# Mutating a nanobody against acylphosphatase

The target is acylphosphatase from an unclassified member of the Parcubacteria group: MAYEIRITVYGRVQGVFYRSWIKERADALGLTGYVRNDPDGSVTILAQGPEDAIEKFLRAAERGSRFSRVERIVHETIPIEKSTYADFRTL

The starting nanobody, numbered sequentially along its chain, is: QVQLQESGGGLVQAGGSLRLSCAASGSISGFIAAGWYRQAPGKQRELVAAILRSGTTGYANSVKGRFTISRDNAANTVYLQMNSLKPEDTAVYYCNVEKISRRRVFIDYWGQGTQVTVSS

In silico complex, binder last:
């Protein structure tokens, strides 16, 4: 069973290496999807993969890079039949 | 298990250059990230420069344009070239590598540190 998580990250998270940090972790966990900066200064992440990988990924996103400061995170997880992304991209 | 050994620190006059090296006991080609941190007396340790497995680099604003991180996977070594050094760069510099374990836990390894002192 695969899952999809959508995460919105608030704080000092743009211009601080955060998207690259997230992509490296998603790749290390075998997740597909994307990370992007939003116009309001937040970061949106969509990730797909096994439940245990998604849980570990969420913990990493909450911690953030040492250049960033994660102040608040909002997330939702849903079951999916299969991955709809071939890789994990920064947008 | 990874052991890290920093070298290349020392005393240098302002405007000078130093190159720090961090030799790893294991392969660094599979690590997620490597970086250099520094800690001045009475201050929190701060990330100075990082290089990801992809080769993407990032720098603290205070060192951009002066410091360059690089790696040599064949030599299992991470470098920090520090140019145009200033007295505020004085600190103990620590090498760090991050790996993911078999149990999908992110693990950091740290060196013992090397002192950099920049005199005015």
């Amino acid at each position: 069973m695969a899952y999809e998580i959508r995460i919105t990250v608030y704080g000092r998270v743009q211009g601080v290496f955060y998207r690259s940090w997230i992509k490296e972790r998603a790749d290390a966990l075998g997740l597909t999807g994307y990370v992007r900066n939003d116009p309001d200064g937040s970061v949106t992440i969509l990730a797909q993969g096994p439940e245990d990988a998604i849980e570990k990924f969420l913990r990493a996103a909450e911690r953030g890079s040492r250049f960033s400061r994660v102040e608040r995170i909002v997330h939702e997880t849903i079951p999916i039949e299969k991955s709809t992304y071939a890789d994990f991209r920064t947008l | 298990q990874v052991q890290l050994q920093e070298s290349g620190g020392g005393l240098v006059q302002a405007g000078g250059s130093l190159r720090l090296s961090c030799a790893a006991s294991g392969s660094i080609s599979g690590f997620i990230a490597a970086g250099w941190y520094r800690q001045a007396p009475g201050k929190q340790r701060e990330l100075v420069a990082a290089i990801l497995r992809s080769g993407t680099t990032g720098y603290a604003n205070s060192v951009k344009g002066r410091f360059t991180i690089s790696r040599d996977n064949a030599a299992n070594t991470v470098y920090l070239q520090m140019n145009s050094l200033k007295p505020e760069d004085t600190a103990v510099y620590y090498c760090n590598v991050e790996k993911i374990s078999r149990r999908r836990v992110f693990i950091d390894y740290w060196g013992q540190g090397t002192q950099v002192t920049v005199s005015s």

Every structure and binding outcome here is a computational prediction, with no assay behind it.

## CDR2 and CDR3 against the target's helices

How is predicted binding affected by mutating the binder's leucine 52 to tyrosine? This CDR2 leucine rests against the target's Phe17, Ser20 and Glu24. Very negatively: the variant finds no reliable pose, perhaps because the ring is too bulky. The starting design remains the incumbent, the best so far, on which each variant is built and judged.

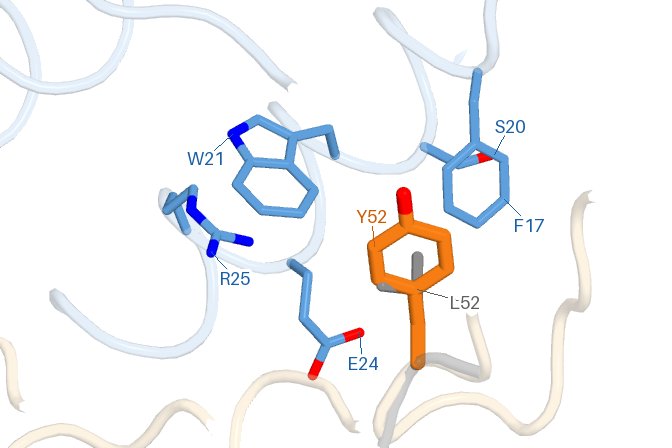
Leucine 52 to tyrosine, overlaid on the earlier pose, with the old side chain gray, the new one orange and target residues including Phe17, Ser20 and Glu24 blue. Only one of the repeated predictions is pictured each time, with dashes for its possible hydrogen bonds; the discussion ignores those that don't recur across predictions.

Would isoleucine 32 to valine, with valine 105 to aspartate, mature affinity? Ile32 in CDR1 grazes the target's Glu24, Arg25 and Ala28, while Val105 in CDR3 has no lasting contact. Yes, predicted affinity improves, and both mutations join the incumbent. Val32 grazes the same residues, but Asp105 forms a salt bridge with target Lys56, a plausible contributor. The binder's Leu52, Ser54 and Arg104 also gain contacts.

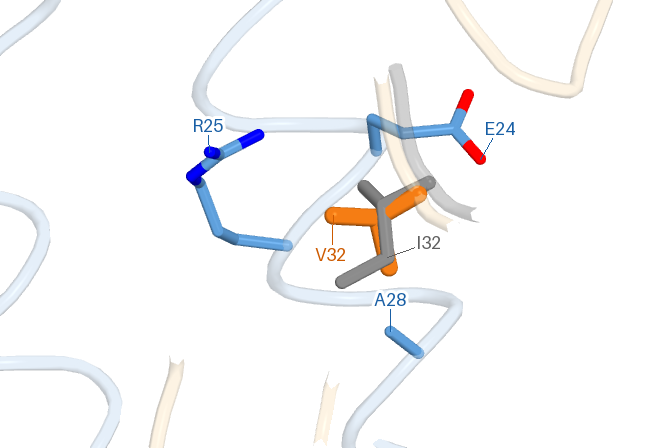
Isoleucine 32 to valine, beside target Glu24, Arg25 and Ala28.

Does returning valine 32 to isoleucine, with arginine 104 to leucine, push affinity up or down? Val32 makes only light contact, while Arg104 lies against target Leu29 and Ala53 and pairs with Asp52. Neither direction, the prediction suggests, so the incumbent stays. Leu104 keeps the nonpolar contacts without the salt bridge, which may therefore be dispensable.

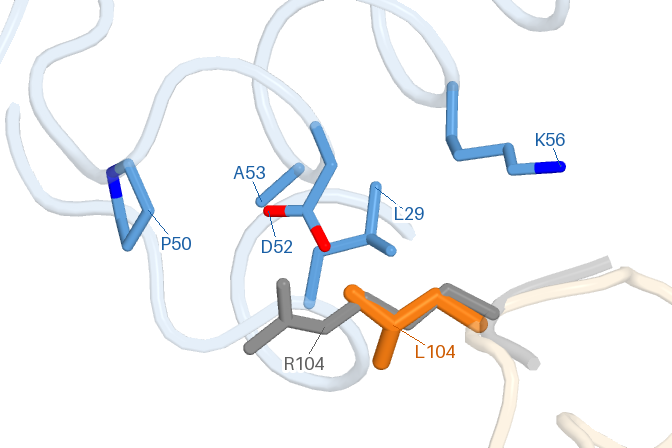
Arginine 104 to leucine, near target Leu29, Asp52 and Ala53.

## CDR2 and the target's phenylalanines

What do serine 54 to leucine and tyrosine 59 to isoleucine do to binding? Ser54 has a backbone hydrogen bond to target Glu24, and Tyr59 skims target Phe67. They weaken predicted binding. Ile59 still skims that ring, but the hydrogen bond is gone, and a greasy leucine may be a poor neighbor for glutamate.

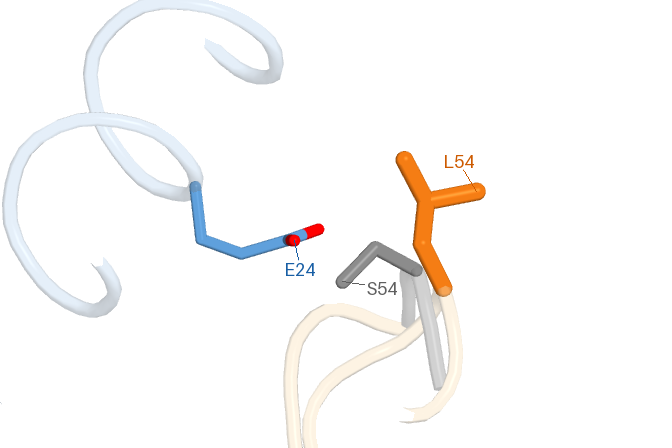
Serine 54 to leucine, beside target Glu24.

Would alanine 50 to serine plus glycine 58 to valine count as affinity maturation? Both old residues lightly touch target Phe17 and Phe67. No, predicted affinity erodes sharply. Val58 presses on both rings, but the binder's Leu52 and Thr56 lose their packing on Phe17, and Ser50 has no stable contact. Valine may crowd out its neighbors, though either mutation could be responsible.

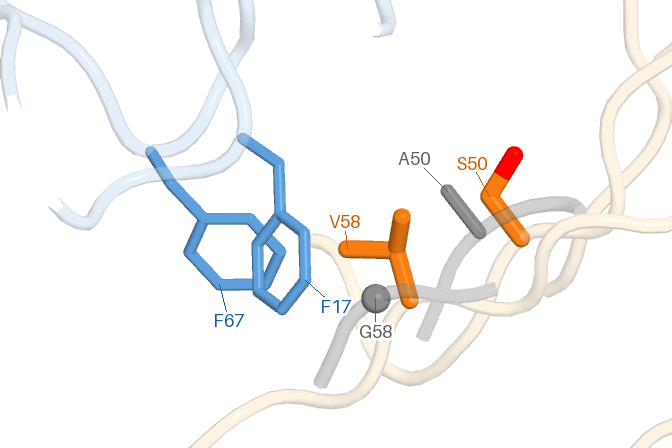
Glycine 58 to valine and alanine 50 to serine, with target Phe17 and Phe67.

Does alanine 50 to glycine alone, removing the methyl group near those rings, move affinity up or down? Down, by prediction. Gly50 remains in faint contact, and the binder's Asp108 gains a salt bridge to target Arg66, so the contacts don't explain the decline.

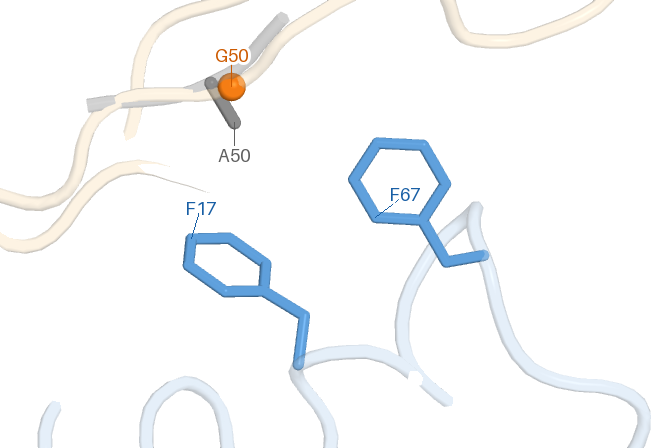
Alanine 50 to glycine, with target Phe17 and Phe67.

## Charged and nonpolar patches along the helices

How does binding respond to valine 32 to isoleucine with aspartate 105 to isoleucine? Val32 brushes the target helix around Arg25, and Asp105 pairs with target Lys56. Negatively, in the prediction. Ile32 makes the same light contacts, while Ile105 hardly reaches the lysine. The lost salt bridge probably outweighs gains elsewhere, including a hydrogen bond from binder Tyr37 to target Arg66.

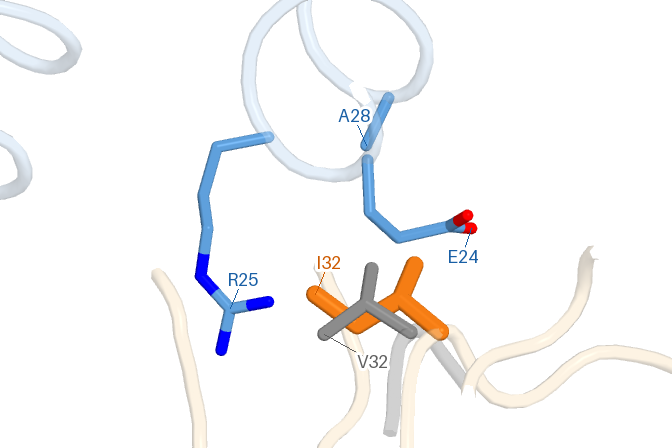
Valine 32 to isoleucine, beside target Glu24, Arg25 and Ala28.

Is leucine 52 to valine, with glycine 58 to tyrosine, an affinity-maturing change? Leu52 now spans target Phe17, Ser20, Trp21 and Glu24, while Gly58 grazes both phenylalanines. No, modelled affinity falls steeply. Val52 holds only Glu24, and the binder's Ser54 and Thr56 lose contacts. Tyr58 meets Phe17 and hydrogen-bonds to Ser20, apparently too little compensation.

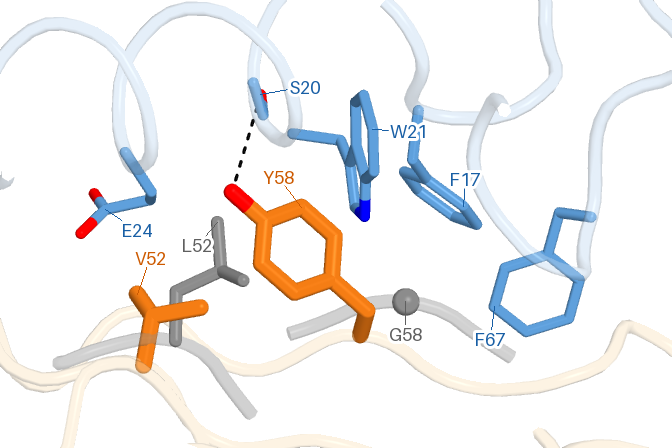
Leucine 52 to valine and glycine 58 to tyrosine, among target Phe17, Ser20, Trp21, Glu24 and Phe67.

Which way do arginine 53 to lysine and arginine 104 to asparagine push affinity? In the incumbent, Arg53 only brushes target Glu24, while Arg104 contacts target Leu29, Asp52 and Ala53. Up, by prediction, and both are carried forward. Lys53 still brushes Glu24, and Asn104 stays against Leu29, replacing the salt bridge to Asp52 with a hydrogen bond. Binder Ser54 adds a hydrogen bond to Glu24, though Leu52 loses target Trp21. The new polar contacts may help, but neither mutation can be credited alone.

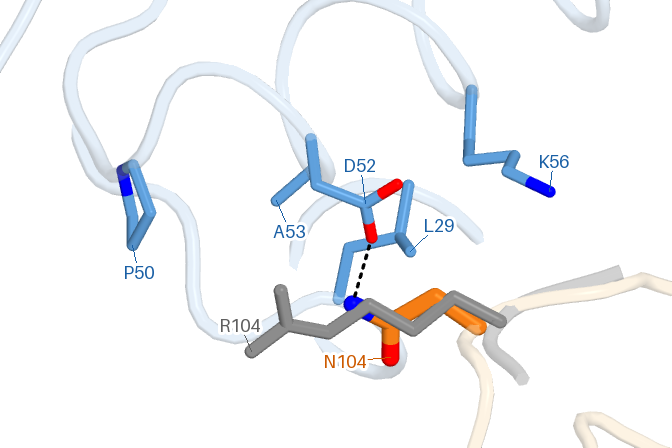
Arginine 104 to asparagine, near target Leu29, Asp52 and Ala53.

How is binding affected by aspartate 105 to serine, which replaces the partner of target Lys56? The predicted effect is strongly negative. Serine scarcely touches the lysine, and with no other mutation involved, this is good evidence that the charge pair matters.

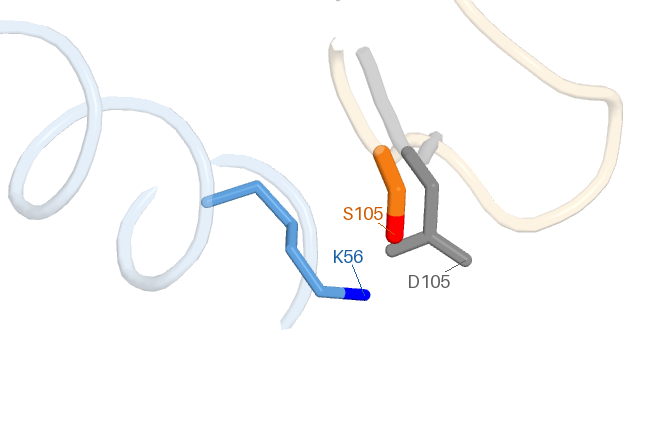
Aspartate 105 to serine, beside target Lys56.

Would leucine 52 to aspartate and phenylalanine 106 to leucine mature affinity? Leu52 sits on target Phe17, Ser20 and Glu24, and Phe106 covers target Arg25 and Leu29. No, predicted affinity drops heavily, and no trustworthy pose emerges. An acid beside Glu24 may be repelled, and losing the aromatic ring could compound the damage.

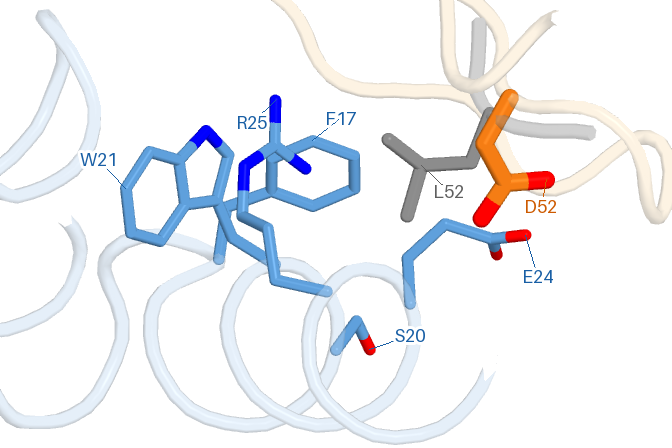
Leucine 52 to aspartate, overlaid on the earlier pose near target Phe17, Ser20 and Glu24.

Does aspartate 105 to tyrosine, again at the salt bridge to target Lys56, raise or lower affinity? It lowers predicted affinity. Tyrosine lies against the lysine, which may soften the loss compared with serine, but packing seems no substitute for charge.

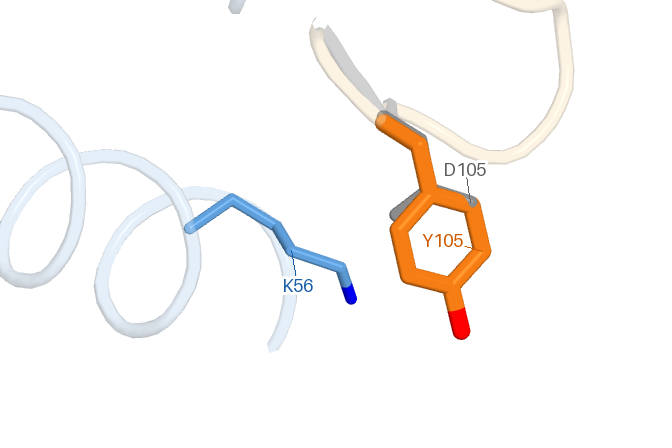
Aspartate 105 to tyrosine, beside target Lys56.

## Around the target's Phe17, Trp21 and Arg25

What happens to binding on mutating threonine 56 to glycine, where the binder's CDR2 leans on target Phe17? Predicted binding improves, and this variant becomes the incumbent. Gly56 only grazes the ring and nothing new is gained, so contacts don't account for it. Glycine might let the loop turn more comfortably.

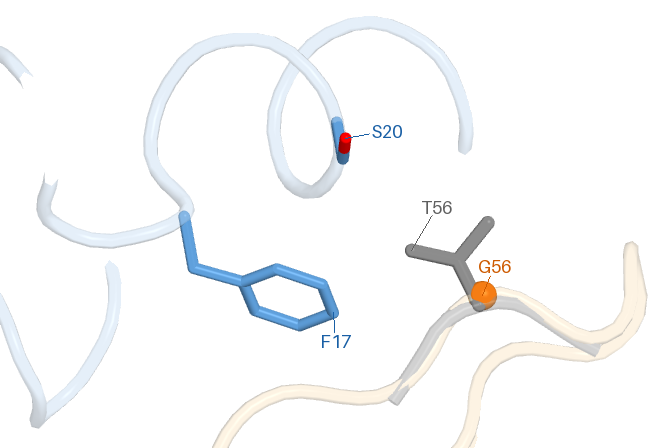
Threonine 56 to glycine, near target Phe17 and Ser20.

Does reverting glycine 56 to threonine, with glutamate 98 to leucine, mature affinity? Gly56 skims target Phe17, and Glu98 in CDR3 forms a salt bridge with target Arg25. No, computed affinity erodes badly. The pose shifts: Leu98 meets target Trp21, Arg63 and Arg66, and Thr56 regains Phe17, while the binder's Tyr37 and Ile100 lose their packing. The salt bridge may have been keeping the surfaces in register.

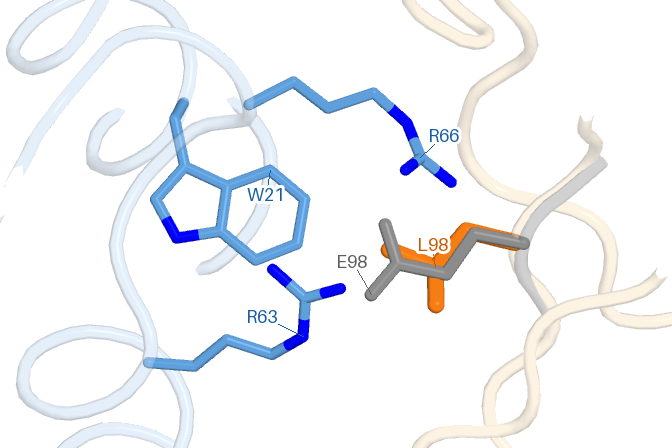
Glutamate 98 to leucine, with the old binder overlaid on the new pose near target Trp21, Arg63 and Arg66.

Does alanine 33 to methionine, at a CDR1 site just touching target Arg25, send affinity up or down? Neither, it seems: predicted affinity is about level, and alanine stays. Met33 reaches target Trp21, but the cost of ordering a flexible side chain may cancel that gain.

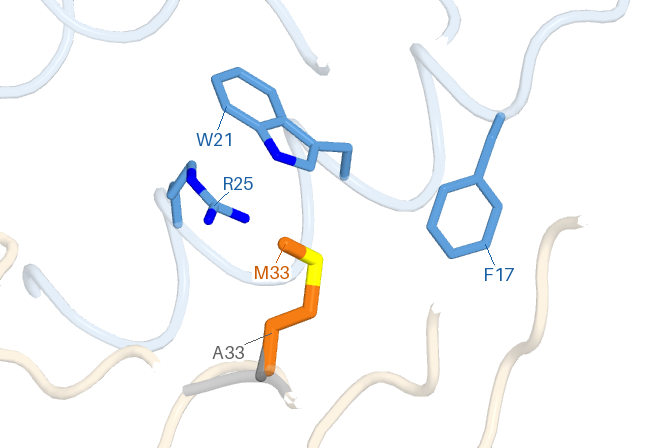
Alanine 33 to methionine, near target Phe17, Trp21 and Arg25.

## The edges of CDR1 and CDR2

How is binding affected by glycine 30 to serine, at a CDR1 position with no persistent target contact? Negatively, according to the prediction. Serine makes no lasting contact either, so any explanation, such as altered loop shape, is a guess.

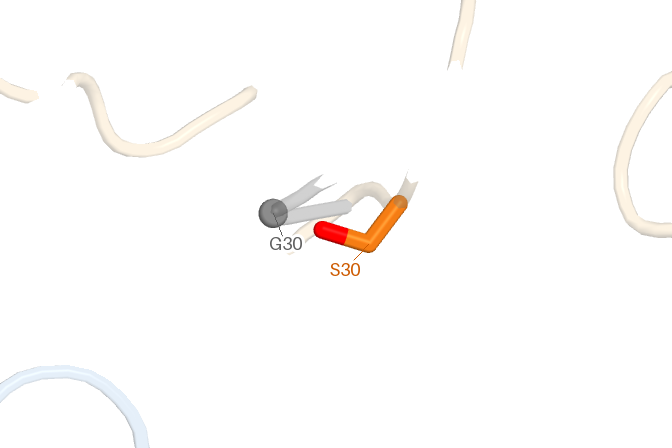
Glycine 30 to serine, with no target residue near enough to draw.

Would glycine 58 to asparagine, just within reach of target Phe17 and Phe67, be affinity-maturing? No, it greatly erodes predicted affinity, even though Asn58 settles against Phe17 and binder Val32 against target Glu24. Together with the valine and tyrosine variants, this suggests the site needs glycine's small size or backbone freedom.

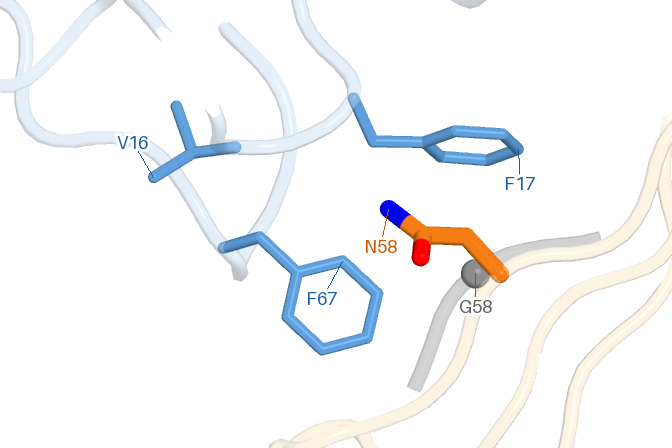
Glycine 58 to asparagine, near target Val16, Phe17 and Phe67.

Do glycine 56 to glutamine and tyrosine 59 to glutamine push affinity up or down? The old residues brush target Phe17 and Phe67, respectively. Down, by prediction. Gln56 hydrogen-bonds to target Ser20 and Gln59 still brushes Phe67, but binder Phe106 loses its hold on target Ala28. A preference for glycine at 56 would fit, although losing Tyr59 could also matter.

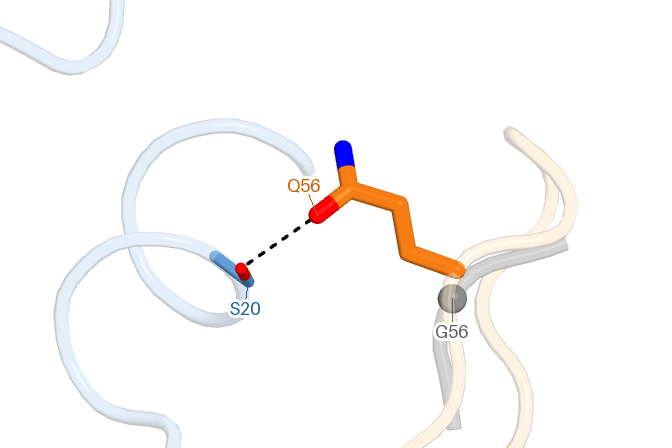
Glycine 56 to glutamine, beside target Ser20.

How does binding fare with threonine 57 to proline, at a CDR2 residue that grazes target Phe17? It is predicted to suffer greatly. Proline grazes the same ring, so the cause may lie in the backbone, which it stiffens and deprives of a hydrogen-bond donor.

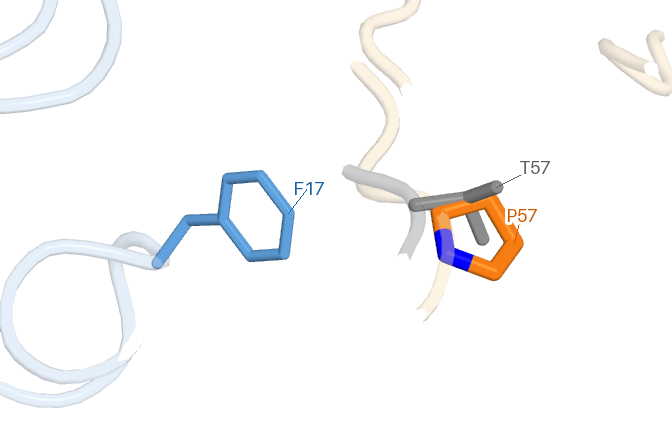
Threonine 57 to proline, beside target Phe17.

## The whole interface

The best design carries isoleucine 32 to valine, arginine 53 to lysine, threonine 56 to glycine, arginine 104 to asparagine and valine 105 to aspartate. Its interface is confidently modelled, and it is predicted to bind far better than the starting nanobody.

Its sequence is: QVQLQESGGGLVQAGGSLRLSCAASGSISGFVAAGWYRQAPGKQRELVAAILKSGGTGYANSVKGRFTISRDNAANTVYLQMNSLKPEDTAVYYCNVEKISRRNDFIDYWGQGTQVTVSS

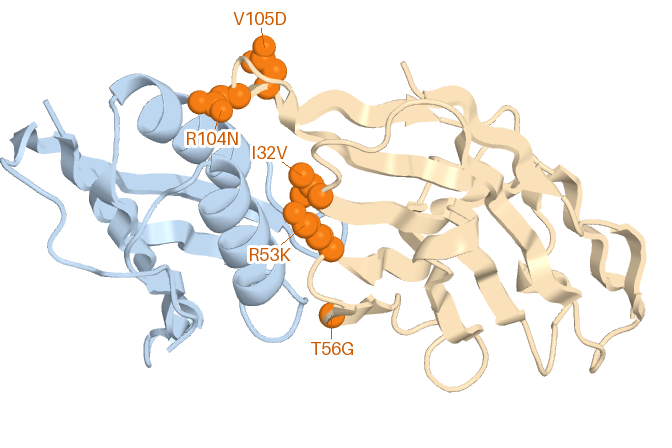
The final complex, with the target pale blue, the binder pale orange and side chains that differ from the start as orange spheres.

The predictions favor a binder that combines nonpolar packing with well-placed acids. Its Leu52 fits against target Phe17, Ser20 and Glu24, its Ile100 and Phe106 cover target Ala28 and Leu29, and its framework Tyr37 and Leu47 meet the target loop bearing Arg66 and Phe67. Of these, only Leu52 is probed alone. The binder's Glu98 and Asp105 answer target Arg25 and Lys56, with the clearest evidence for Asp105. Small polar side chains, Ser54 and Asn104, supply hydrogen bonds to target Glu24 and Asp52.

Near the target's Phe17, the predictions favor keeping the binder small, with alanine at 50 and glycine at 56 and 58. They disfavor replacing Leu52, neutralizing either acid, or putting proline at 57 or serine at 30. Extra contact alone is a poor guide here, since several larger side chains touch more of the target yet leave predicted binding flat or weaker.